The binder covers a surface of lactoylglutathione lyase from Bacteroidota that is built from helices and adjoining loops, with nonpolar side chains set among polar and charged ones.

Target sequence: MKYLVCLCLASCLFFKNNQAFAQTAGSTSGGPTWLNHIALHVNDLKTTTSFYENFLQLKQIPEPFKDGLHTWFTVGEKAHLHLIQGKKRETSYDKGEHLCFSVASVEDFIARLNKANIKFENWAGKPQEYTLRTDGVKQVYFQDPDGHWIEVNDAKE

Starting design, a 75-residue minibinder: DDDDDEREMRILIMLLMMLLEDPGNKKMKEVVEDYIQKVSSKKTKKKGKKLLKMIKGGNPKEAEKIMEKIQKQLQ

Backbone model:
């Protein structure tokens, strides 16, 4: 009698947890689109992979091609950055078209830019300065090895 | 041409500066060595081999000074 009652109670507890999980899993239908990835052509995959991994400290993740021509990074819960080895025009990237990453401290990031001798500027193009956005966010702009523009800021969200 | 040579030197110096921040990083060292082999400029390749040897051989502060001077010249 005691073991039968304990088994029933254990089954009820697992049932309740499974029902709550099933309700959560079944609550969504046809939600909005989400950002899956951004892809960049790069001239030298190893060099640019090292820039994003070692300087920007992005985390590499597995990729399906296994052909030596792709590097994937996670950049959000569901979002990736894809680097694709390819020949590309190397001039005239528009600064208004940029990746944006956030850091805890723009000042600390500026120190890292300077230590690596990476040129940076504010939005207006003034070297060695940041832009102070009207909401208090600090922004700097610089380029990856292929000349793609990057913003780094201290936005919390 | 000269613009390509300058680009190669900027990339080389950037890679070497990143290696200076973590000199024991074997993957970063391999990236630097691979890039040195790929550069088209004989001048940049020779400079890269010398600077990498200085970083590995216990002269990293002198290598850093040389690279900072090169970077100023490229501006």
């Amino acid at each position: 009698m005691k073991y039968l009652v304990c088994l029933c109670l254990a089954s009820c507890l697992f049932f309740k947890n499974n029902q709550a999980f099933a309700q959560t899993a079944g609550s969504t239908s046809g939600g909005p689109t989400w950002l899956n990835h951004i892809a960049l052509h790069v001239n030298d995959l190893k060099t640019t992979t090292s820039f994003y991994e070692n300087f920007l400290q992005l985390k590499q993740i597995p990729e399906p091609f296994k052909d030596g021509l792709h590097t994937w990074f996670t950049v959000g819960e569901k979002a990736h950055l894809h680097l694709i080895q390819g020949k590309k025009r190397e001039t005239s990237y528009d600064k208004g078209e940029h990746l944006c990453f956030s850091v805890a401290s723009v000042e600390d990031f500026i120190a890292r830019l300077n230590k690596a001798n990476i040129k940076f500027e504010n939005w207006a193009g003034k070297p060695q300065e940041y832009t102070l956005r009207t909401d208090g966010v600090k922004q700097v702009y610089f380029q990856d090895p292929d000349g793609h523009w990057i913003e780094v800021n201290d936005a919390k969200e | 041409d000269d613009d390509d040579d300058e680009r190669e030197m900027r990339i080389l110096i950037m890679l070497l500066m990143m290696l200076l921040e973590d000199p024991g990083n074997k993957k970063m060292k391999e990236v630097v060595e691979d890039y040195i082999q790929k550069v088209s400029s004989k001048k940049t390749k020779k400079k890269g081999k010398k600077l990498l040897k200085m970083i590995k051989g216990g002269n990293p502060k002198e290598a850093e000074k040389i690279m900072e001077k090169i970077q100023k010249q490229l501006q």

At the outset, binder helix 1 lies against target T47, F51, F55, K115, A116, I118 and P145. Helix 2 meets target D44, K46 and S50, and helix 4 reaches target N117. All structures and outcomes here come from computational prediction, and none is measured. Mutations are always in the binder, and each mutant is made from and compared with the incumbent, the best design so far.

## Mutant 1: L74M

The L74M variant is predicted to bind about as strongly as the starting design, which remains the incumbent. Neither side chain at this helix 4 position makes steady contact with the target. Binder I11 slips off target P145 at no apparent cost.

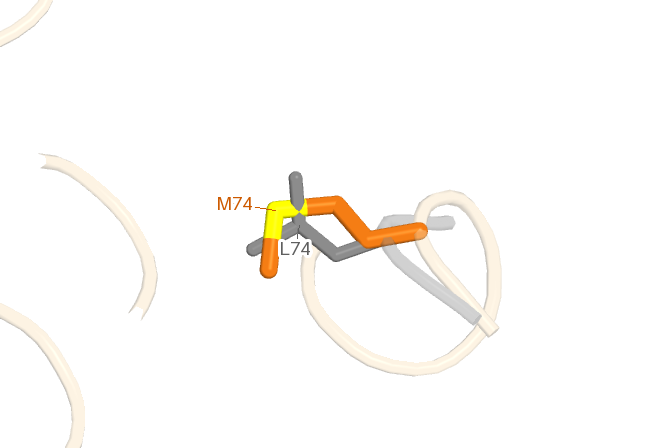
L74M, with no target residue near enough to draw; close-ups show the old side chain in gray, the new one in orange and target residues in blue. The close-ups each come from a single predicted structure, whose polar contacts are dashed; a bond that most other predictions lack is treated as absent in the text.

## Mutant 2: M14L + E68A

The predicted effect of M14L + E68A on binding is unfavorable, and the pair is dropped. In helix 1, M14 rests against target F51, I118 and P145. Leucine keeps F51 and I118 but misses P145, as does binder I11. Position 68 in helix 4 has no steady contact either way. Methionine's longer, flexible chain may span this nonpolar patch better, though the mutations are not tested apart.

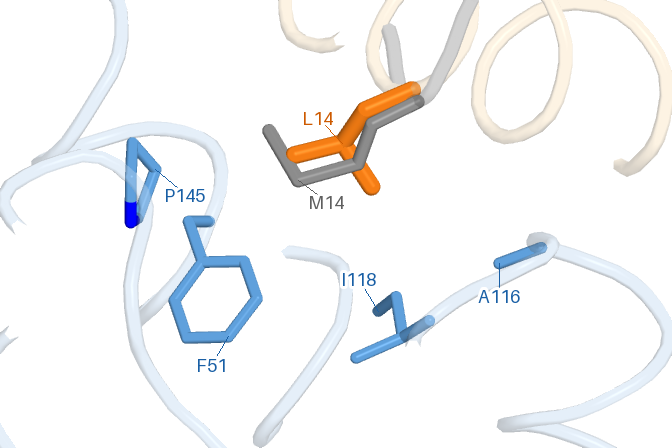
M14L beside target F51, A116, I118 and P145.

## Mutant 3: Q75E

Introducing Q75E is expected to leave binding intact, so the incumbent stands. The terminal glutamine has no steady partner, while glutamate lies against target K119 without forming a salt bridge. Binder I11 again loses target P145.

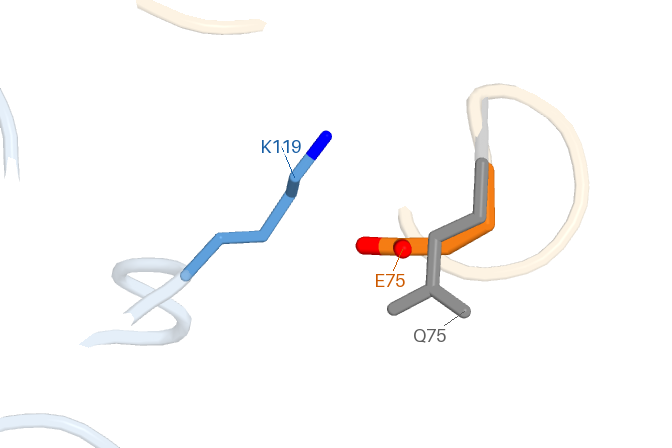
Q75E beside target K119.

## Mutant 4: D34A + Q71S

The D34A + Q71S variant is predicted to bind about as well as the incumbent and is not kept. In helix 2, alanine gives up the salt bridge from D34 to target K46, but also removes a negative charge near target D44, so the effects may cancel. In helix 4, serine replaces glutamine's packing against target N117 with a hydrogen bond.

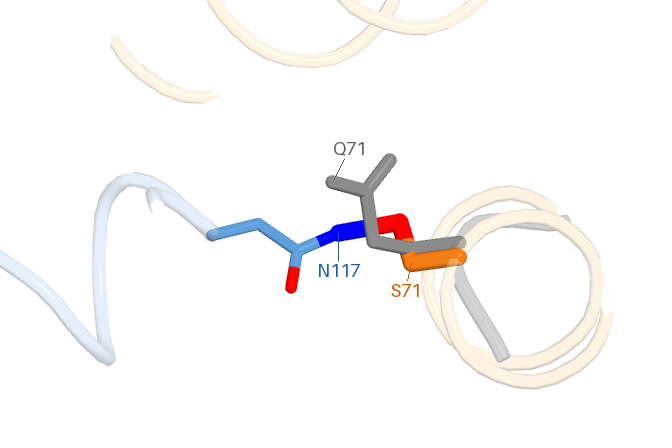
Q71S beside target N117.

## Mutant 5: I11L + E21D

For I11L + E21D, the computed effect is strongly unfavorable, and the incumbent stays. In helix 1, I11 normally contacts target P145 and E21 contacts target K115. The mutant cannot be placed reliably on the target, so its contacts are unknown. Altered branching at 11 or shorter reach at 21 could be responsible.

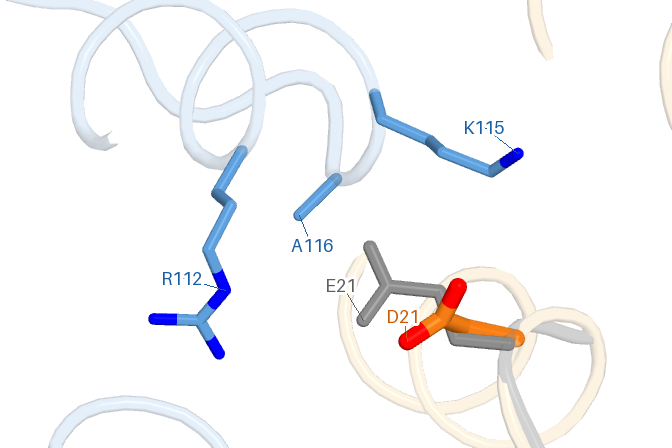
E21D, with the mutant laid onto the earlier design's pose, near target R112, K115 and A116.

## Mutant 6: R7Q + E68R

Introducing R7Q + E68R should leave predicted binding about where it is, and neither is retained. Both original residues lack steady contacts. Q7 in helix 1 grazes target P145, and R68 hydrogen bonds to the backbone of target N114 and K115. The new bonds bring no evident net gain.

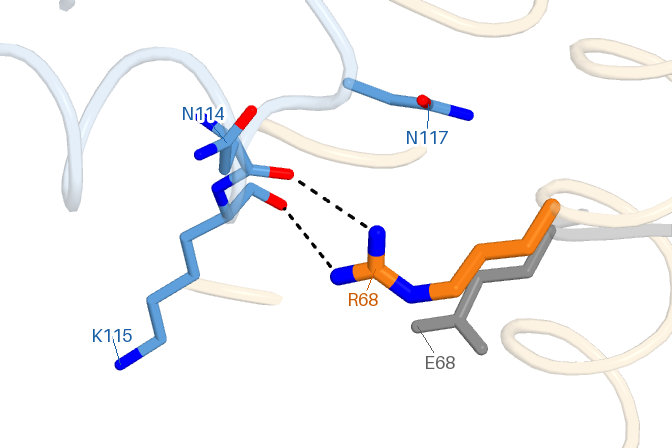
E68R beside target N114, K115 and N117.

## Mutant 7: K38R + Q71Y

The K38R + Q71Y variant is expected to bind far less strongly and is discarded. In the incumbent, K38 in helix 2 forms a salt bridge with target D44, and Q71 sits against target N117. The mutant has no dependable binding position. Arginine preserves the charge, but both replacements are bulkier, and either might disturb the fit.

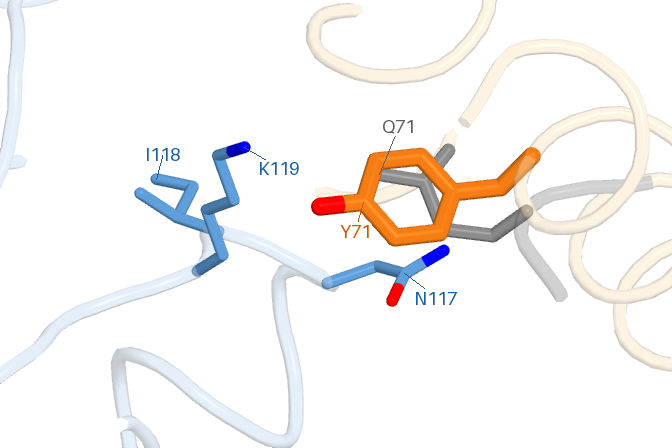
Q71Y near target N117, I118 and K119.

## Mutant 8: I11F + Y35R

The modelled effect of I11F + Y35R is strongly unfavorable, so the incumbent holds. One mutation puts a ring where I11 meets target P145. The other swaps a helix 2 ring that skims target D44 and T47 for a positive charge. With no trustworthy placement for the mutant, contacts cannot explain the loss.

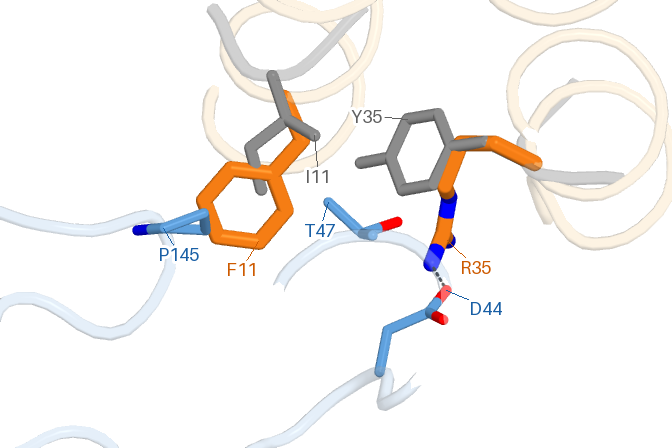
I11F + Y35R near target D44, T47 and P145.

## Mutant 9: M18F + E30D

Introducing M18F + E30D is predicted to raise binding, and this mutant becomes the incumbent. In helix 1, M18 contacts target F55, while phenylalanine covers both N54 and F55. Position 30 in helix 2 has no steady contact before or after. The gain comes although binder I11 leaves target P145 and binder V31 leaves target S50. The ring's broad nonpolar face is a plausible cause, but its effect is not isolated.

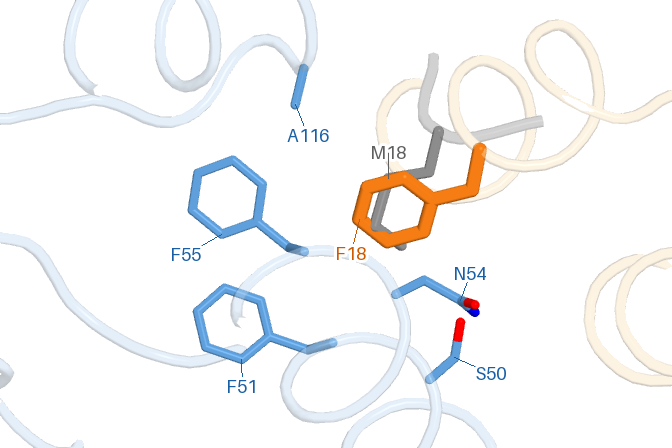
M18F among target S50, F51, N54, F55 and A116.

## Mutant 10: K46R

The K46R variant is predicted to bind about as strongly as the incumbent and is not adopted. This is the binder's own K46, in helix 3, where neither lysine nor arginine steadily touches the target. Binder I11 regains target P145 without a clear benefit.

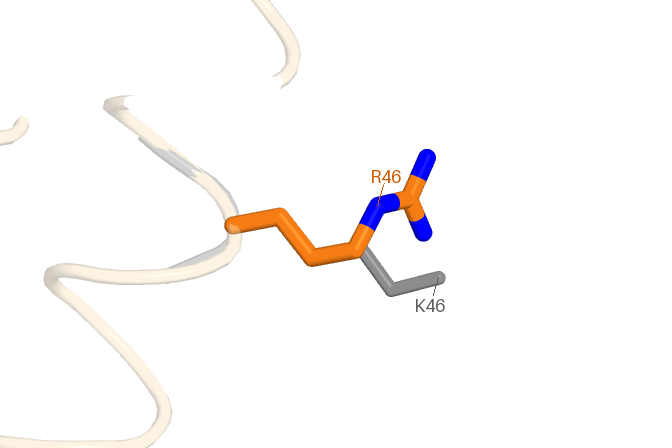
K46R, with no target residue close enough to show.

## Mutant 11: R10Q + K38L

The predicted effect of R10Q + K38L is strongly unfavorable, and both are dropped. In helix 1, glutamine keeps R10's contact with target K119 and removes the pairing of positive charges. Leucine at 38 still touches target D44 but cannot form a salt bridge, and binder D34 moves away from target D44 and K46. Losing the bridge may outweigh the relief of repulsion, although R10Q could also contribute.

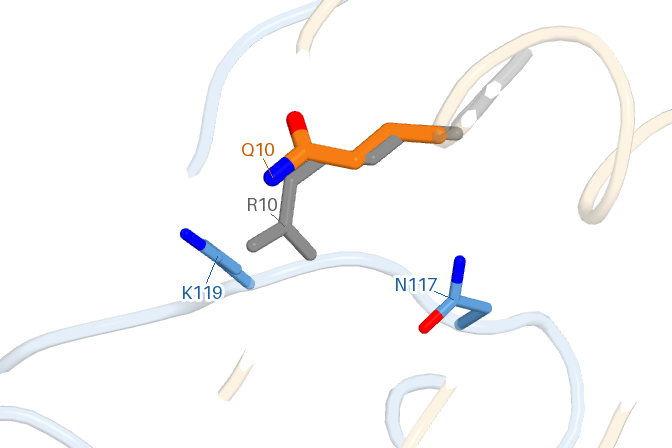
R10Q beside target N117 and K119.

## Mutant 12: F18W

Introducing F18W is expected to lower binding sharply, so F18 stays. Phenylalanine lies against target N54 and F55, whereas the tryptophan mutant finds no convincing placement. The site accommodates methionine and phenylalanine, which suggests that the larger double ring exceeds the room available.

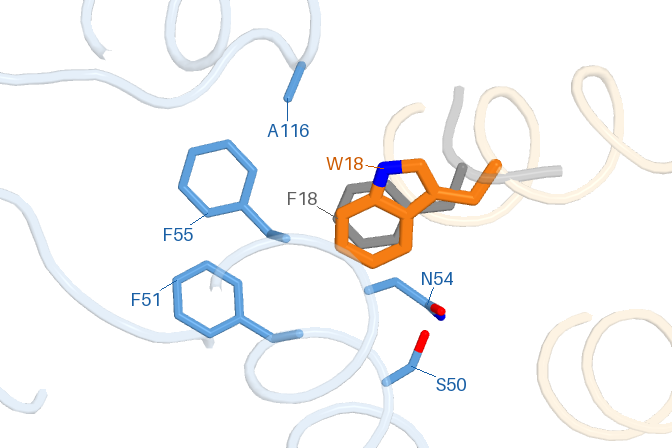
F18W near target S50, F51, N54, F55 and A116.

## Mutant 13: M17S

The M17S variant is predicted to bind more strongly and takes over as incumbent. In helix 1, M17 by now only brushes target K115 and A116. Serine settles against A116, and neighboring binder F18 gains target F51. A smaller side chain may let the helix seat more snugly.

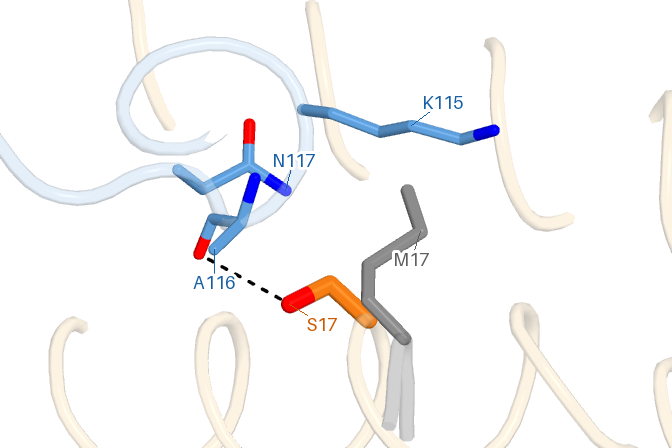
M17S beside target K115, A116 and N117.

## Mutant 14: M28Q + E68K

For M28Q + E68K, the computed effect is favorable, and both are carried forward. In helix 2, M28 makes only glancing contact with target S50 and N54, while glutamine hydrogen bonds to both. Its amide seems better suited to these polar side chains. K68 has no steady contact, though its charge reversal may share in the gain. Binder S17 loses its contact with target A116.

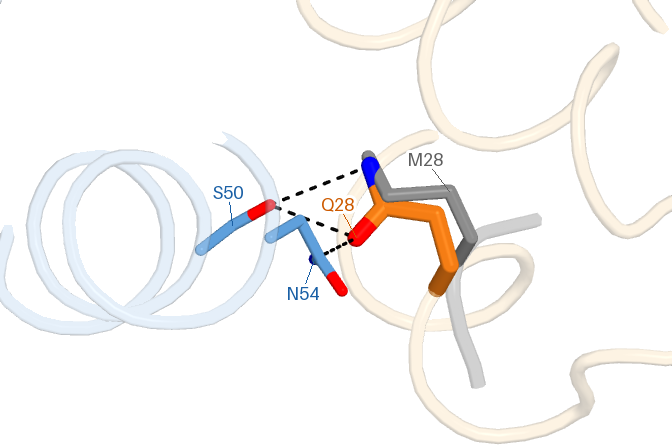
M28Q beside target S50 and N54.

## Mutant 15: I11F + Q71S

Introducing I11F + Q71S is predicted to lower binding, leaving the incumbent in place. I11 lightly touches target T47 and P145, and phenylalanine leans more fully on P145. Serine keeps contact with target N117 but loses Q71's hydrogen bonds to that residue and to the target N114 backbone. Binder D34 regains its salt bridge with target K46. Both mutants containing I11F fare poorly, which casts suspicion on the ring without isolating it.

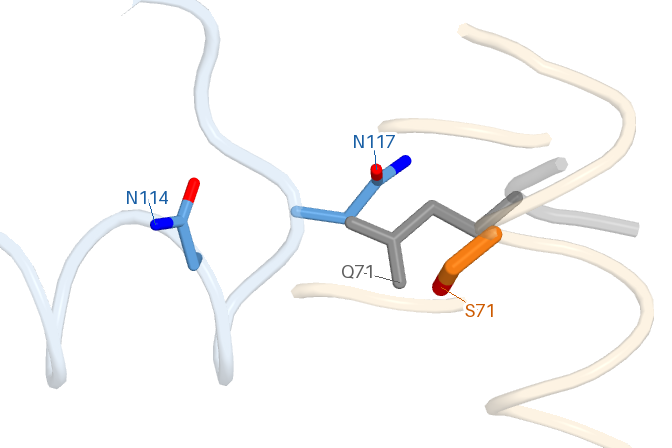
Q71S beside target N114 and N117.

## Mutant 16: Q28Y + D34E

The Q28Y + D34E variant is expected to bind far less strongly and is set aside. Tyrosine lies against target N54 and hydrogen bonds to it, but loses the bond to target S50. E34 forms a salt bridge with target K46 and avoids the like-charge contact with target D44. Binder Q71 loses its bond to the target N114 backbone. The ring may fit less well than glutamine, but these mixed changes do not explain so large a drop.

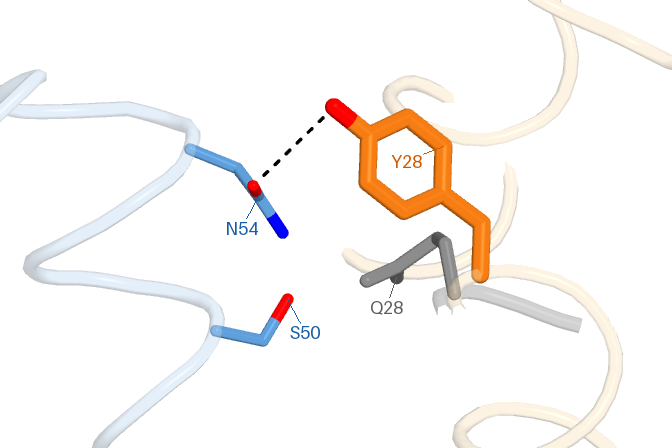
Q28Y beside target S50 and N54.

## Mutant 17: N25W

The modelled effect of N25W is unfavorable, and the incumbent keeps N25. From the loop between helices 1 and 2, asparagine just reaches target N54. Tryptophan presses against it, and binder I11 gains packing on target P145. These added contacts do not account for the decline.

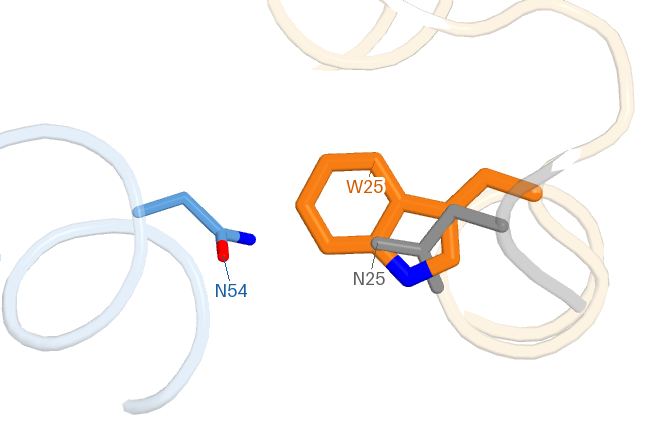
N25W beside target N54.

## Mutant 18: Q71A

Introducing Q71A is expected to raise binding, making this the new incumbent. Alanine stays against target N117 but gives up glutamine's hydrogen bonds to it and to the target N114 backbone. Binder D34 loses target K46. Meanwhile, binder I11 and M14 pack against target P145, and binder S17 hydrogen bonds to the target A116 backbone. Less bulk at 71 may let helix 1 settle better, although serine shows no such benefit in its paired mutants.

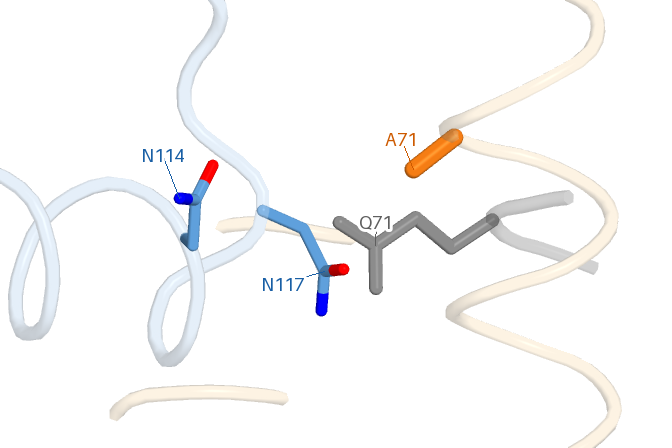
Q71A beside target N114 and N117.

## The resulting design

The best design carries M17S + M18F + M28Q + E30D + E68K + Q71A, and is predicted to bind far better than the start, with a confidently modelled interface.

Final sequence: DDDDDEREMRILIMLLSFLLEDPGNKKQKDVVEDYIQKVSSKKTKKKGKKLLKMIKGGNPKEAEKIMKKIAKQLQ

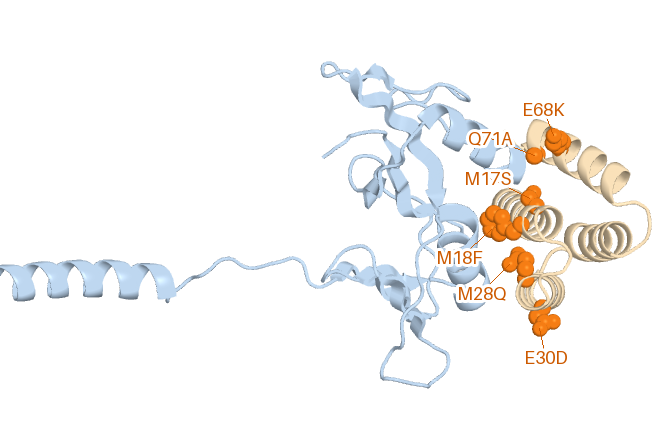
The final complex, with the target in pale blue, the binder in pale orange and side chains that differ from the start as orange spheres.

## What this target wants

The predictions favor a nonpolar face on binder helix 1, with I11, M14, L15 and F18 covering target T47, F51, F55, I118 and P145. Phenylalanine suits position 18, where tryptophan appears too large. Isoleucine at 11 and methionine at 14 are worth keeping, though their replacements are tested only in pairs.

Near target A116 and N117, the predictions favor small side chains: serine at binder 17, which hydrogen bonds to both in the final design, and alanine at binder 71. Around the edge they favor matched polar partners, with binder Q28 bonding to target S50 and N54, and binder E21, K27 and K38 forming salt bridges to target K115, E53 and D44, respectively. Both paired mutants that replace K38 fare much worse.

Large rings are best avoided at binder 25 and, on less direct evidence, at 11, 28 and 71. Conservative changes away from the interface make little predicted difference, and an extra contact or hydrogen bond does not by itself mean stronger predicted binding.